User: How does a small helical protein grip a surface where aromatic and aliphatic side chains lie among charged ones? The site is a helical patch on a nuclease from Pleurocapsales.

Target: MNFLRKICLICCCCFWLCSCQNSDLPSTIKAKVKRVVSGQTIEVWLNQADHSSSKETVRIIGINAPDLQQSPWGKAAQQKLEQLISPKVSTIQLQLEKRDRFNRYLAHIWHDGTLISEQLVKEGYVLADTNYPNQYSQRLWYAQEYARLMGYGIWNPQQPMRESPDQFRSQKK

Starting minibinder: DDAEKTKKMLEDFLENGGSAKEIKKIFHDIFNYGLTKKSVKEMLELVDESDAPKEDQREFRKMLEVKLGMLNQ

Predicted structure:
Amino acid sequence: MNFLRKICLICCCCFWLCSCQNSDLPSTIKAKVKRVVSGQTIEVWLNQADHSSSKETVRIIGINAPDLQQSPWGKAAQQKLEQLISPKVSTIQLQLEKRDRFNRYLAHIWHDGTLISEQLVKEGYVLADTNYPNQYSQRLWYAQEYARLMGYGIWNPQQPMRESPDQFRSQKK
Amino acid sequence: DDAEKTKKMLEDFLENGGSAKEIKKIFHDIFNYGLTKKSVKEMLELVDESDAPKEDQREFRKMLEVKLGMLNQ
């Protein structure tokens, strides 16, 4: 309670002061969550200017989620992402970077002022991806160090995820 | 205030010891509260000056250094 109230008061003061300053707030578009495919991939409906909707696939930048077959971590990451952005209910904000060769959006996801990649890393559901820098890489790295110190999820000393998601996936092929 | 409560919890733990649950509570508060650089540096001094086990000192120092890094961004 006190932490959240102090953060709200600080954020309110910062927003009032920032109204006098230009900010680098990210440009985002709204999307409705259709389905959570994994801890790093979702399907969304994007609203078009003509009021039509298109189904799009989004890959979250900056994280490396356990493979769905990488038990129990893959399913746990998927379920946590479903909890954070409830399918068919949540409207999220996508900070788009580009499309990949499979026509997926590569994006950061924001919901209720939360960077979703950071929250997943902070709670130990996914790795911060150190191999591909992005504008939030430092935030993700600090979130990962916190999760490691707390022993959350994949960092749990009683049941650690010993293979990286990339290692696991390479052995499946 | 959150900074003084967190500093007191850390000081009490460094002096008297405690459970892994109390360590995690202090880690949570360090990371999540709106602490100042000054208060984080004061907590680092408490850790360095303590007679707590070296493993505890190392872990608290690491958490405080993570927080200080965040505040320097």
């Amino acid at each position: 309670m006190n932490f959240l109230r102090k953060i709200c008061l600080i954020c309110c003061c910062c927003f009032w002061l920032c109204s006098c300053q230009n900010s680098d707030l990210p440009s985002t578009i709204k999307a409705k969550v259709k389905r959570v495919v994994s801890g790093q991939t979702i399907e969304v409906w994007l609203n078009q200017a003509d009021h039509s909707s298109s189904k799009e696939t989004v890959r979250i930048i900056g994280i490396n989620a356990p493979d769905l077959q990488q038990s129990p971590w893959g399913k746990a990451a998927q379920q946590k992402l479903e909890q954070l952005i409830s399918p068919k209910v949540s409207t999220i904000q996508l900070q788009l970077e580009k499309r990949d060769r499979f026509n997926r959006y590569l994006a950061h996801i924001w919901h209720d002022g939360t960077l979703i990649s950071e929250q997943l890393v902070k709670e130990g559901y996914v790795l911060a991806d150190t191999n591909y820098p992005n504008q939030y890489s430092q935030r993700l790295w600090y979130a990962q160090e916190y999760a490691r110190l707390m022993g959350y999820g994949i960092w749990n000393p009683q049941q650690p995820m010993r293979e990286s998601p990339d290692q696991f996936r390479s052995q499946k092929k | 205030d959150d900074a003084e409560k967190t500093k007191k919890m850390l000081e009490d733990f460094l002096e008297n010891g405690g459970s892994a649950k109390e360590i995690k509570k202090i880690f949570h508060d360090i990371f999540n509260y709106g602490l100042t650089k000054k208060s984080v540096k004061e907590m680092l001094e408490l850790v360095d000056e303590s007679d707590a086990p070296k493993e505890d000192q190392r872990e608290f120092r690491k958490m405080l250094e993570v927080k200080l890094g965040m505040l320097n961004q």

Model: It has to cover the greasy groups without stranding the polar ones. The binder starts with helices 2 and 4 against the target's K122, Y142, E145, Y146, L149 and M150. All structures and binding effects here come from computation, not experiment.

User: Would swapping the starting binder for the V66->L variant improve our hit?

Model: Yes, a predicted improvement, and it becomes the parent. On helix 4, valine rests against the target's Y142 and E145. Leucine also reaches W141 and Y146, so its extra length probably fills space among the rings.

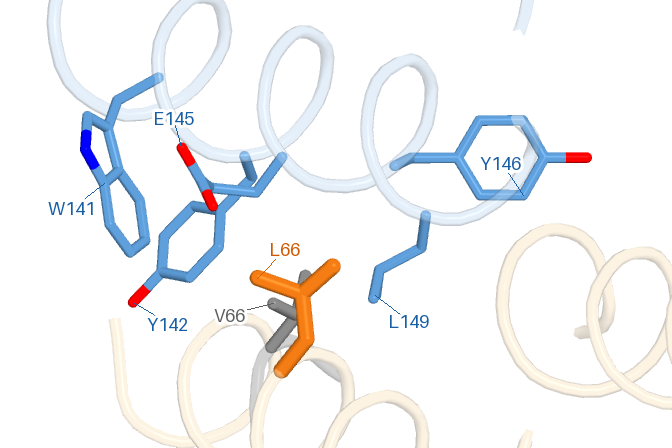
V66->L near target W141, Y142, E145 and Y146, with the old side chain gray, the new orange and target residues blue. These views use one predicted model apiece and draw its polar contacts as dashes; the discussion ignores those that don't recur across predictions.

User: Would the K67->H variant bind less well than the parent?

Model: Yes, far less well in the model. Neither residue holds a steady target contact from this helix 4 position. Binder L66 loses target Y146 and binder Q73 loses Y142, suggesting an indirect effect.

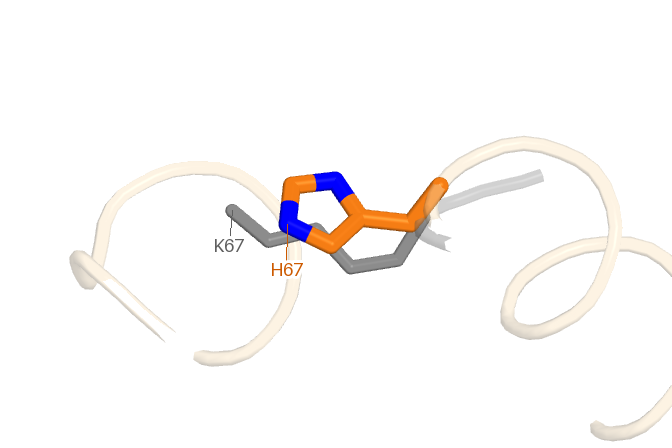
K67->H, with no target residue near enough to draw.

User: N32->Q: good idea or bad idea for binding?

Model: Bad idea; predicted binding drops. Asparagine on helix 2 hydrogen-bonds to the target's K122 and Y146, whereas glutamine only grazes them. The extra methylene probably misplaces the amide, and binder F31 also slips off Y142.

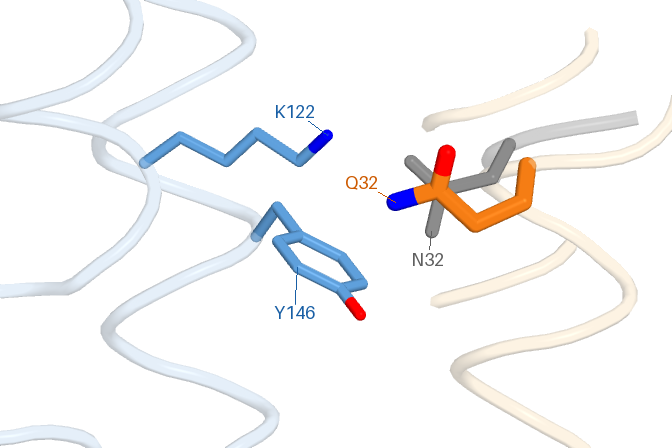
N32->Q beside target K122 and Y146.

User: Is K24->P + F31->Y harmful or helpful to the complex?

Model: Harmful, by prediction. On helix 2, K24 hydrogen-bonds to the backbone of target L149 and lies against M150; proline merely brushes M150 and may strain the helix. Y31 keeps the phenylalanine's contacts with K122 and Y146 but loses Y142. This round cannot divide the blame.

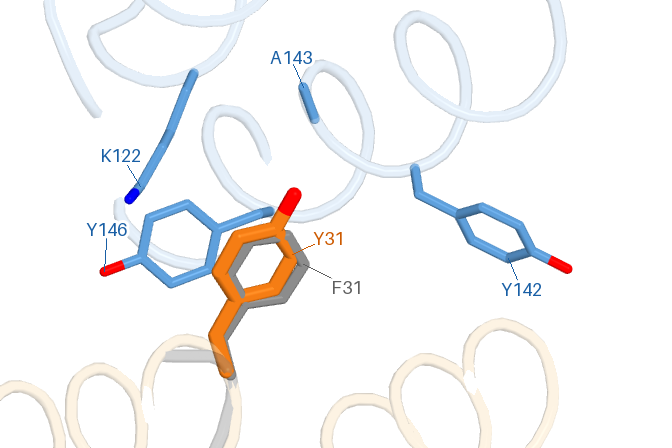
F31->Y with target K122, Y142, A143 and Y146.

User: Does H28->Q + N32->K improve binding, or is it a liability?

Model: It's a large predicted liability. Q28 on helix 2 trades histidine's glancing contacts for packing on target M150 and a hydrogen bond to Y152. But K32 loses the bonds to K122 and Y146, perhaps repelled by the target lysine, and binder F31 and L66 each lose an aromatic neighbor.

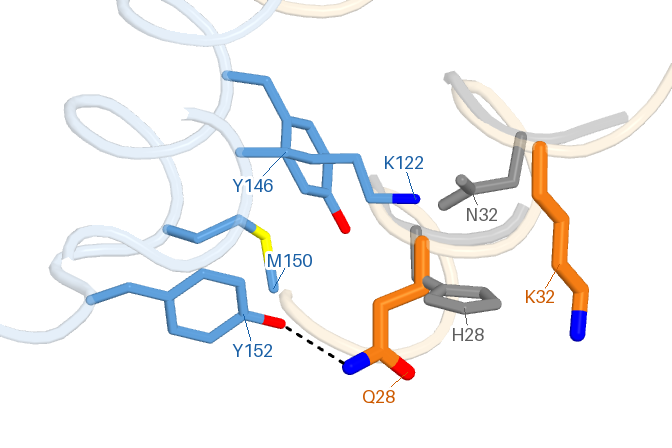
H28->Q + N32->K among target K122, Y146, M150 and Y152.

User: Would moving to M63->V + L66->E + M70->V improve our hit?

Model: No, a major computed setback, with no reliable binding arrangement. These helix 4 residues together cover the target's W141, Y142, E145, Y146 and L149. Shortening both methionines and putting an acid near E145 could each hurt.

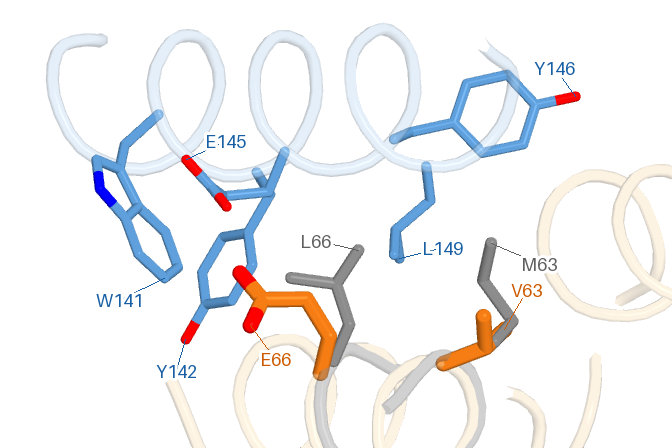
L66->E and M63->V overlaid on the parent's pose, near target Y142, E145, Y146 and L149.

User: Would E59->Q bind less well than the parent?

Model: No, about as well in the model, so the parent stays. Glutamate on helix 4 only skims target L149, and glutamine has no lasting contact. Binder Q73 picks up Q138. The charge seems to matter little here.

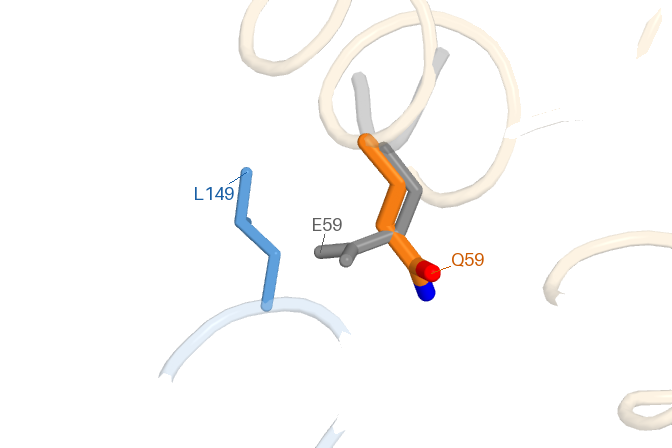
E59->Q near target L149.

User: Is G69->F a good idea or a bad one?

Model: Bad idea; predicted binding falls sharply. Both residues hydrogen-bond to target Y142 through the helix 4 backbone, and the ring adds no packing. The contacts leave the drop unexplained.

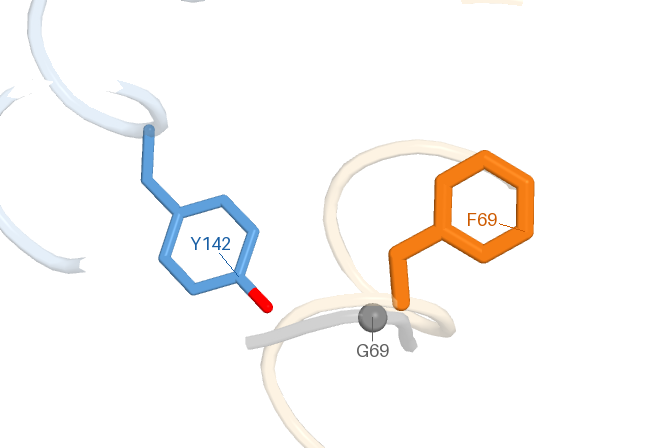
G69->F beside target Y142.

User: Is F31->Y + K67->H harmful or helpful?

Model: Helpful, by prediction, and this is the new parent. Y31 keeps the target's K122, Y142 and Y146 and adds A143. H67 packs against Y142 and hydrogen-bonds to it, where lysine had no stable contact. Binder K62 leaves L149 for a salt bridge with E145 and binder E59 settles on L149, though N32 loses K122 and M63 loses Y146.

H67 fares badly alone, as does Y31 alongside P24, so the pair may work by seating the target's Y142 between the two helices.

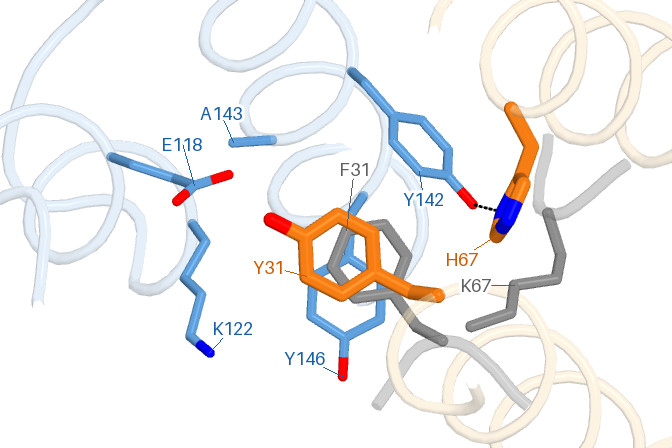
F31->Y + K67->H with target K122, Y142, A143 and Y146.

User: Does E59->M + L66->F improve binding, or is it a liability?

Model: It's a serious liability in the model. M59 loses glutamate's contact with target L149. F66 adds W141 to leucine's current partners, Y142 and E145, and binder N32 and M63 regain their lost contacts. Those gains don't account for the result; the rigid ring may fit poorly.

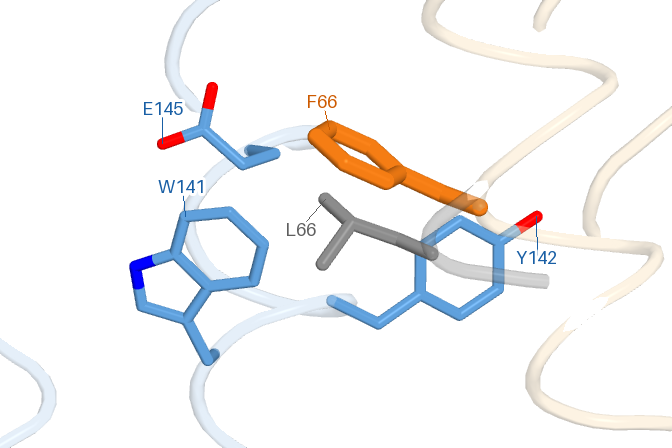
L66->F against target W141, Y142 and E145.

User: Would swapping the parent for Y31->I improve our hit?

Model: No, a large predicted setback, and the binder finds no convincing pose. Tyrosine spans the target's K122, Y142, A143 and Y146. A short, branched side chain probably cannot replace that broad, flat surface.

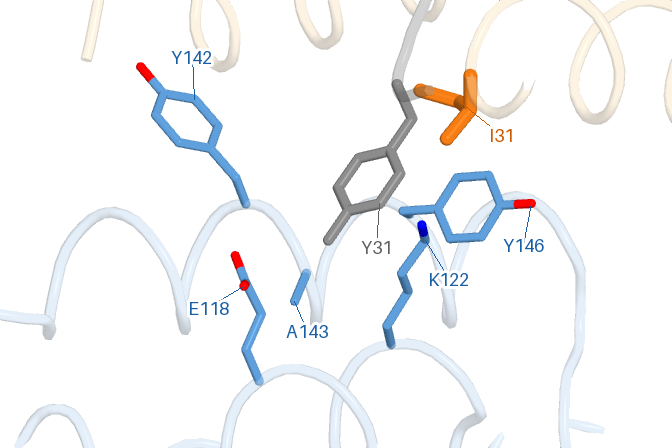
Y31->I near target K122, Y142, A143 and Y146.

User: Would F27->N + Y31->L + L66->I bind less well?

Model: Yes, much less well by prediction, with no dependable pose. Helix 2 loses both the ring covering target L149 and M150 and the ring at 31, while the side chain against Y142 and E145 changes shape. Lost nonpolar cover is a plausible cause, though no substitution is isolated.

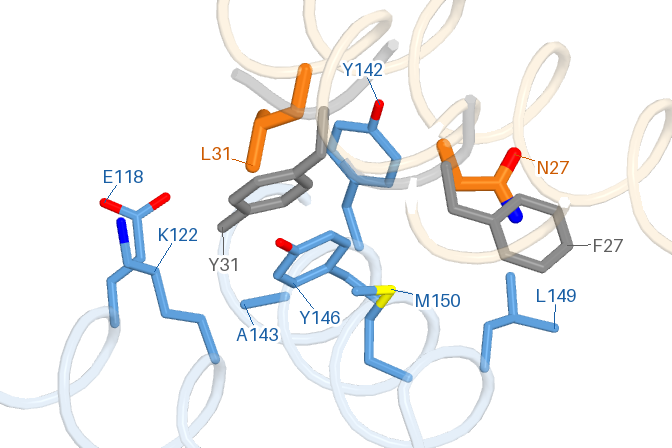
Y31->L and F27->N overlaid on the parent's pose, near target Y142, Y146, L149 and M150.

User: K24->W + F27->M: good idea or bad?

Model: Bad idea; modelled binding drops steeply and the pose becomes uncertain. In the parent, K24 touches target M150 and hydrogen-bonds to its backbone, while F27 covers L149 and M150. Tryptophan may be too bulky, or methionine too flexible.

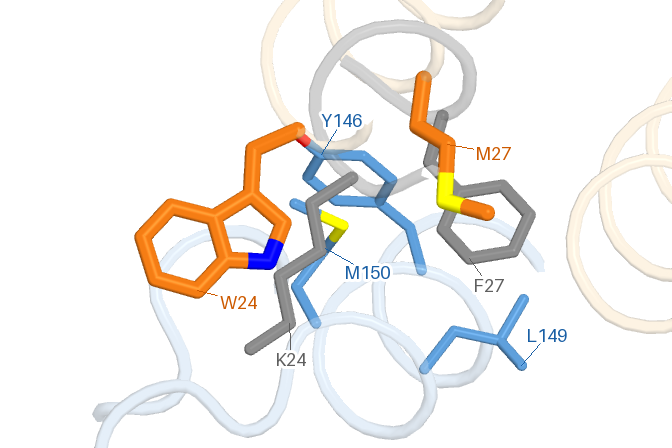
F27->M + K24->W near target Y146, L149 and M150.

User: Is K62->H harmful or helpful?

Model: Neither; it's predicted to be roughly neutral and isn't kept. On helix 4, histidine replaces the salt bridge to target E145 with a hydrogen bond and still packs there. Binder M63 regains Y146, and the G69 backbone bonds to Q138. Either polar partner seems to suit E145.

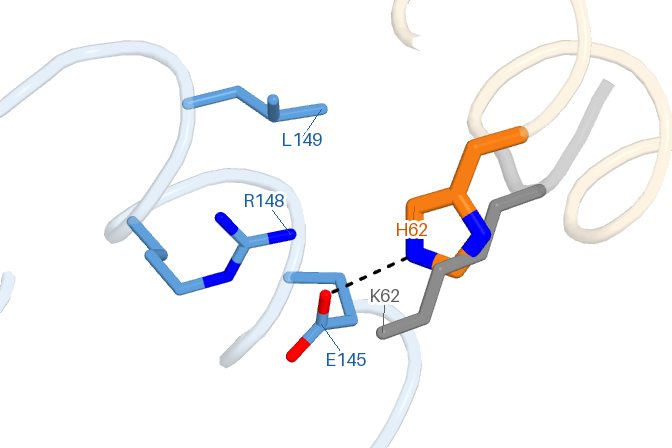
K62->H with target E145, R148 and L149.

User: Does K8->A improve binding, or is it a liability?

Model: Neither; it's computed as neutral, and the parent stands. This helix 1 position has no steady target contact with either residue. Binder M70 loses Y142, at little apparent cost.

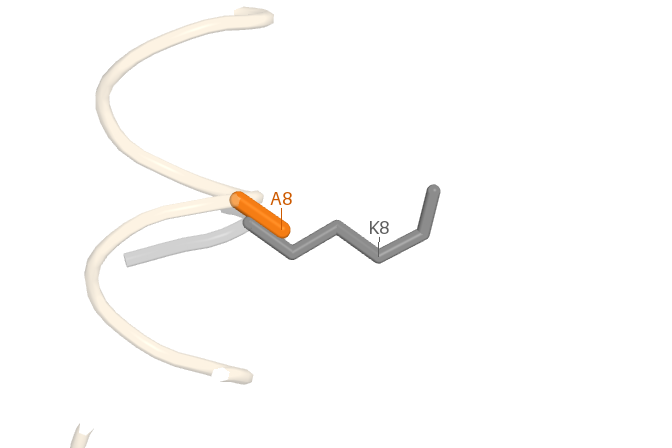
K8->A, with no target residue within drawing range.

User: Would switching to F27->I + E59->D + K62->H improve our hit?

Model: Yes, a predicted improvement, and all three carry forward. I27 keeps the target's L149 and M150 and adds Y146. D59 stays on L149, and H62 again exchanges the E145 salt bridge for a hydrogen bond. Binder H28 gains Y146, and M63 gains E145 and Y146.

Since H62 is neutral alone, the gain likely involves I27, D59 or the combination. Smaller side chains may let the helices sit closer.

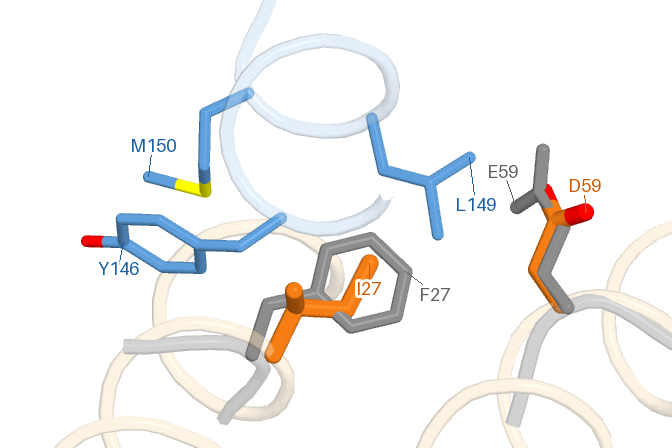
F27->I and E59->D beside target Y146, L149 and M150.

User: Would K24->G + M70->L bind less well than the parent?

Model: No, about as well in the model, and the parent is unchanged. Glycine gives up the hydrogen bond to target M150 and most of that contact. Leucine matches methionine against Q138, R139 and Y142. The binder's backbone gains a bond from I30 to Y142 and loses one from G69 to Q138. K24 looks dispensable here, unless these changes compensate.

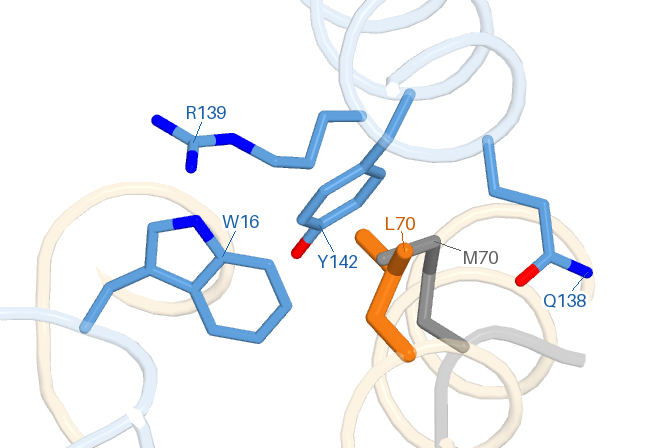
M70->L near target Q138, R139 and Y142.

User: K24->L + I30->M + Y31->E: good idea or bad?

Model: Bad idea; predicted binding drops heavily and the binder shifts. L24 lies against target L149 and M150 without lysine's hydrogen bond, and M30 loses isoleucine's faint touch on Y142. E31 retains only Y142 and sits near the target's E118, probably repelling it. Binder K21 and H28 gain contacts, but I27 loses Y146, L149 and M150.

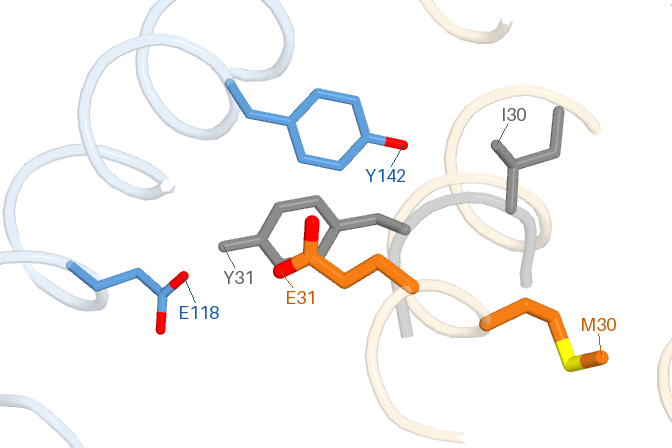
Y31->E and I30->M near target E118 and Y142, with the parent overlaid on the new pose.

User: Which design comes out best, and what does this target want?

Model: The best carries F27->I + F31->Y + E59->D + K62->H + V66->L + K67->H. It is predicted to bind far better than the start, with a confidently modelled interface.

Final binder: DDAEKTKKMLEDFLENGGSAKEIKKIIHDIYNYGLTKKSVKEMLELVDESDAPKEDQRDFRHMLELHLGMLNQ

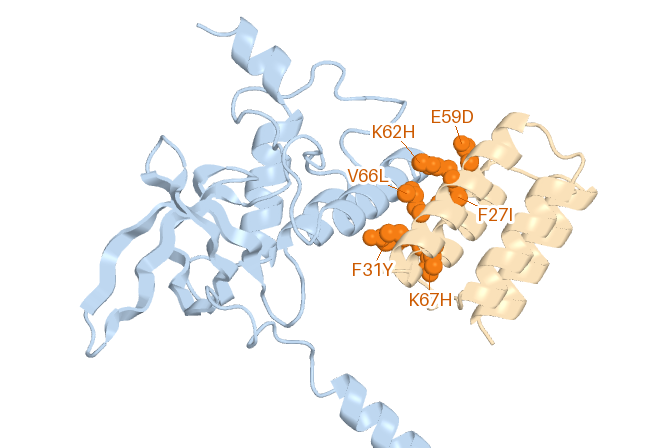
The final complex, with the target pale blue, the binder pale orange and side chains that differ from the start as orange spheres.

The predictions favor close nonpolar packing around the target's Y142, Y146, L149 and M150. On the binder, that means an aromatic ring at 31, best as tyrosine paired with H67, plus isoleucine at 27, leucine at 66, methionine at 63, and methionine or leucine at 70. Around that core, they favor a short amide at binder 32 for target Y146, and histidine or lysine at binder 62 for target E145.

They disfavor removing the ring at 31, lengthening 32, placing phenylalanine at 69 and adding H67 without Y31. Acids at 31 or 66, near the target's E118 and E145, also look risky, though they appear only alongside other substitutions.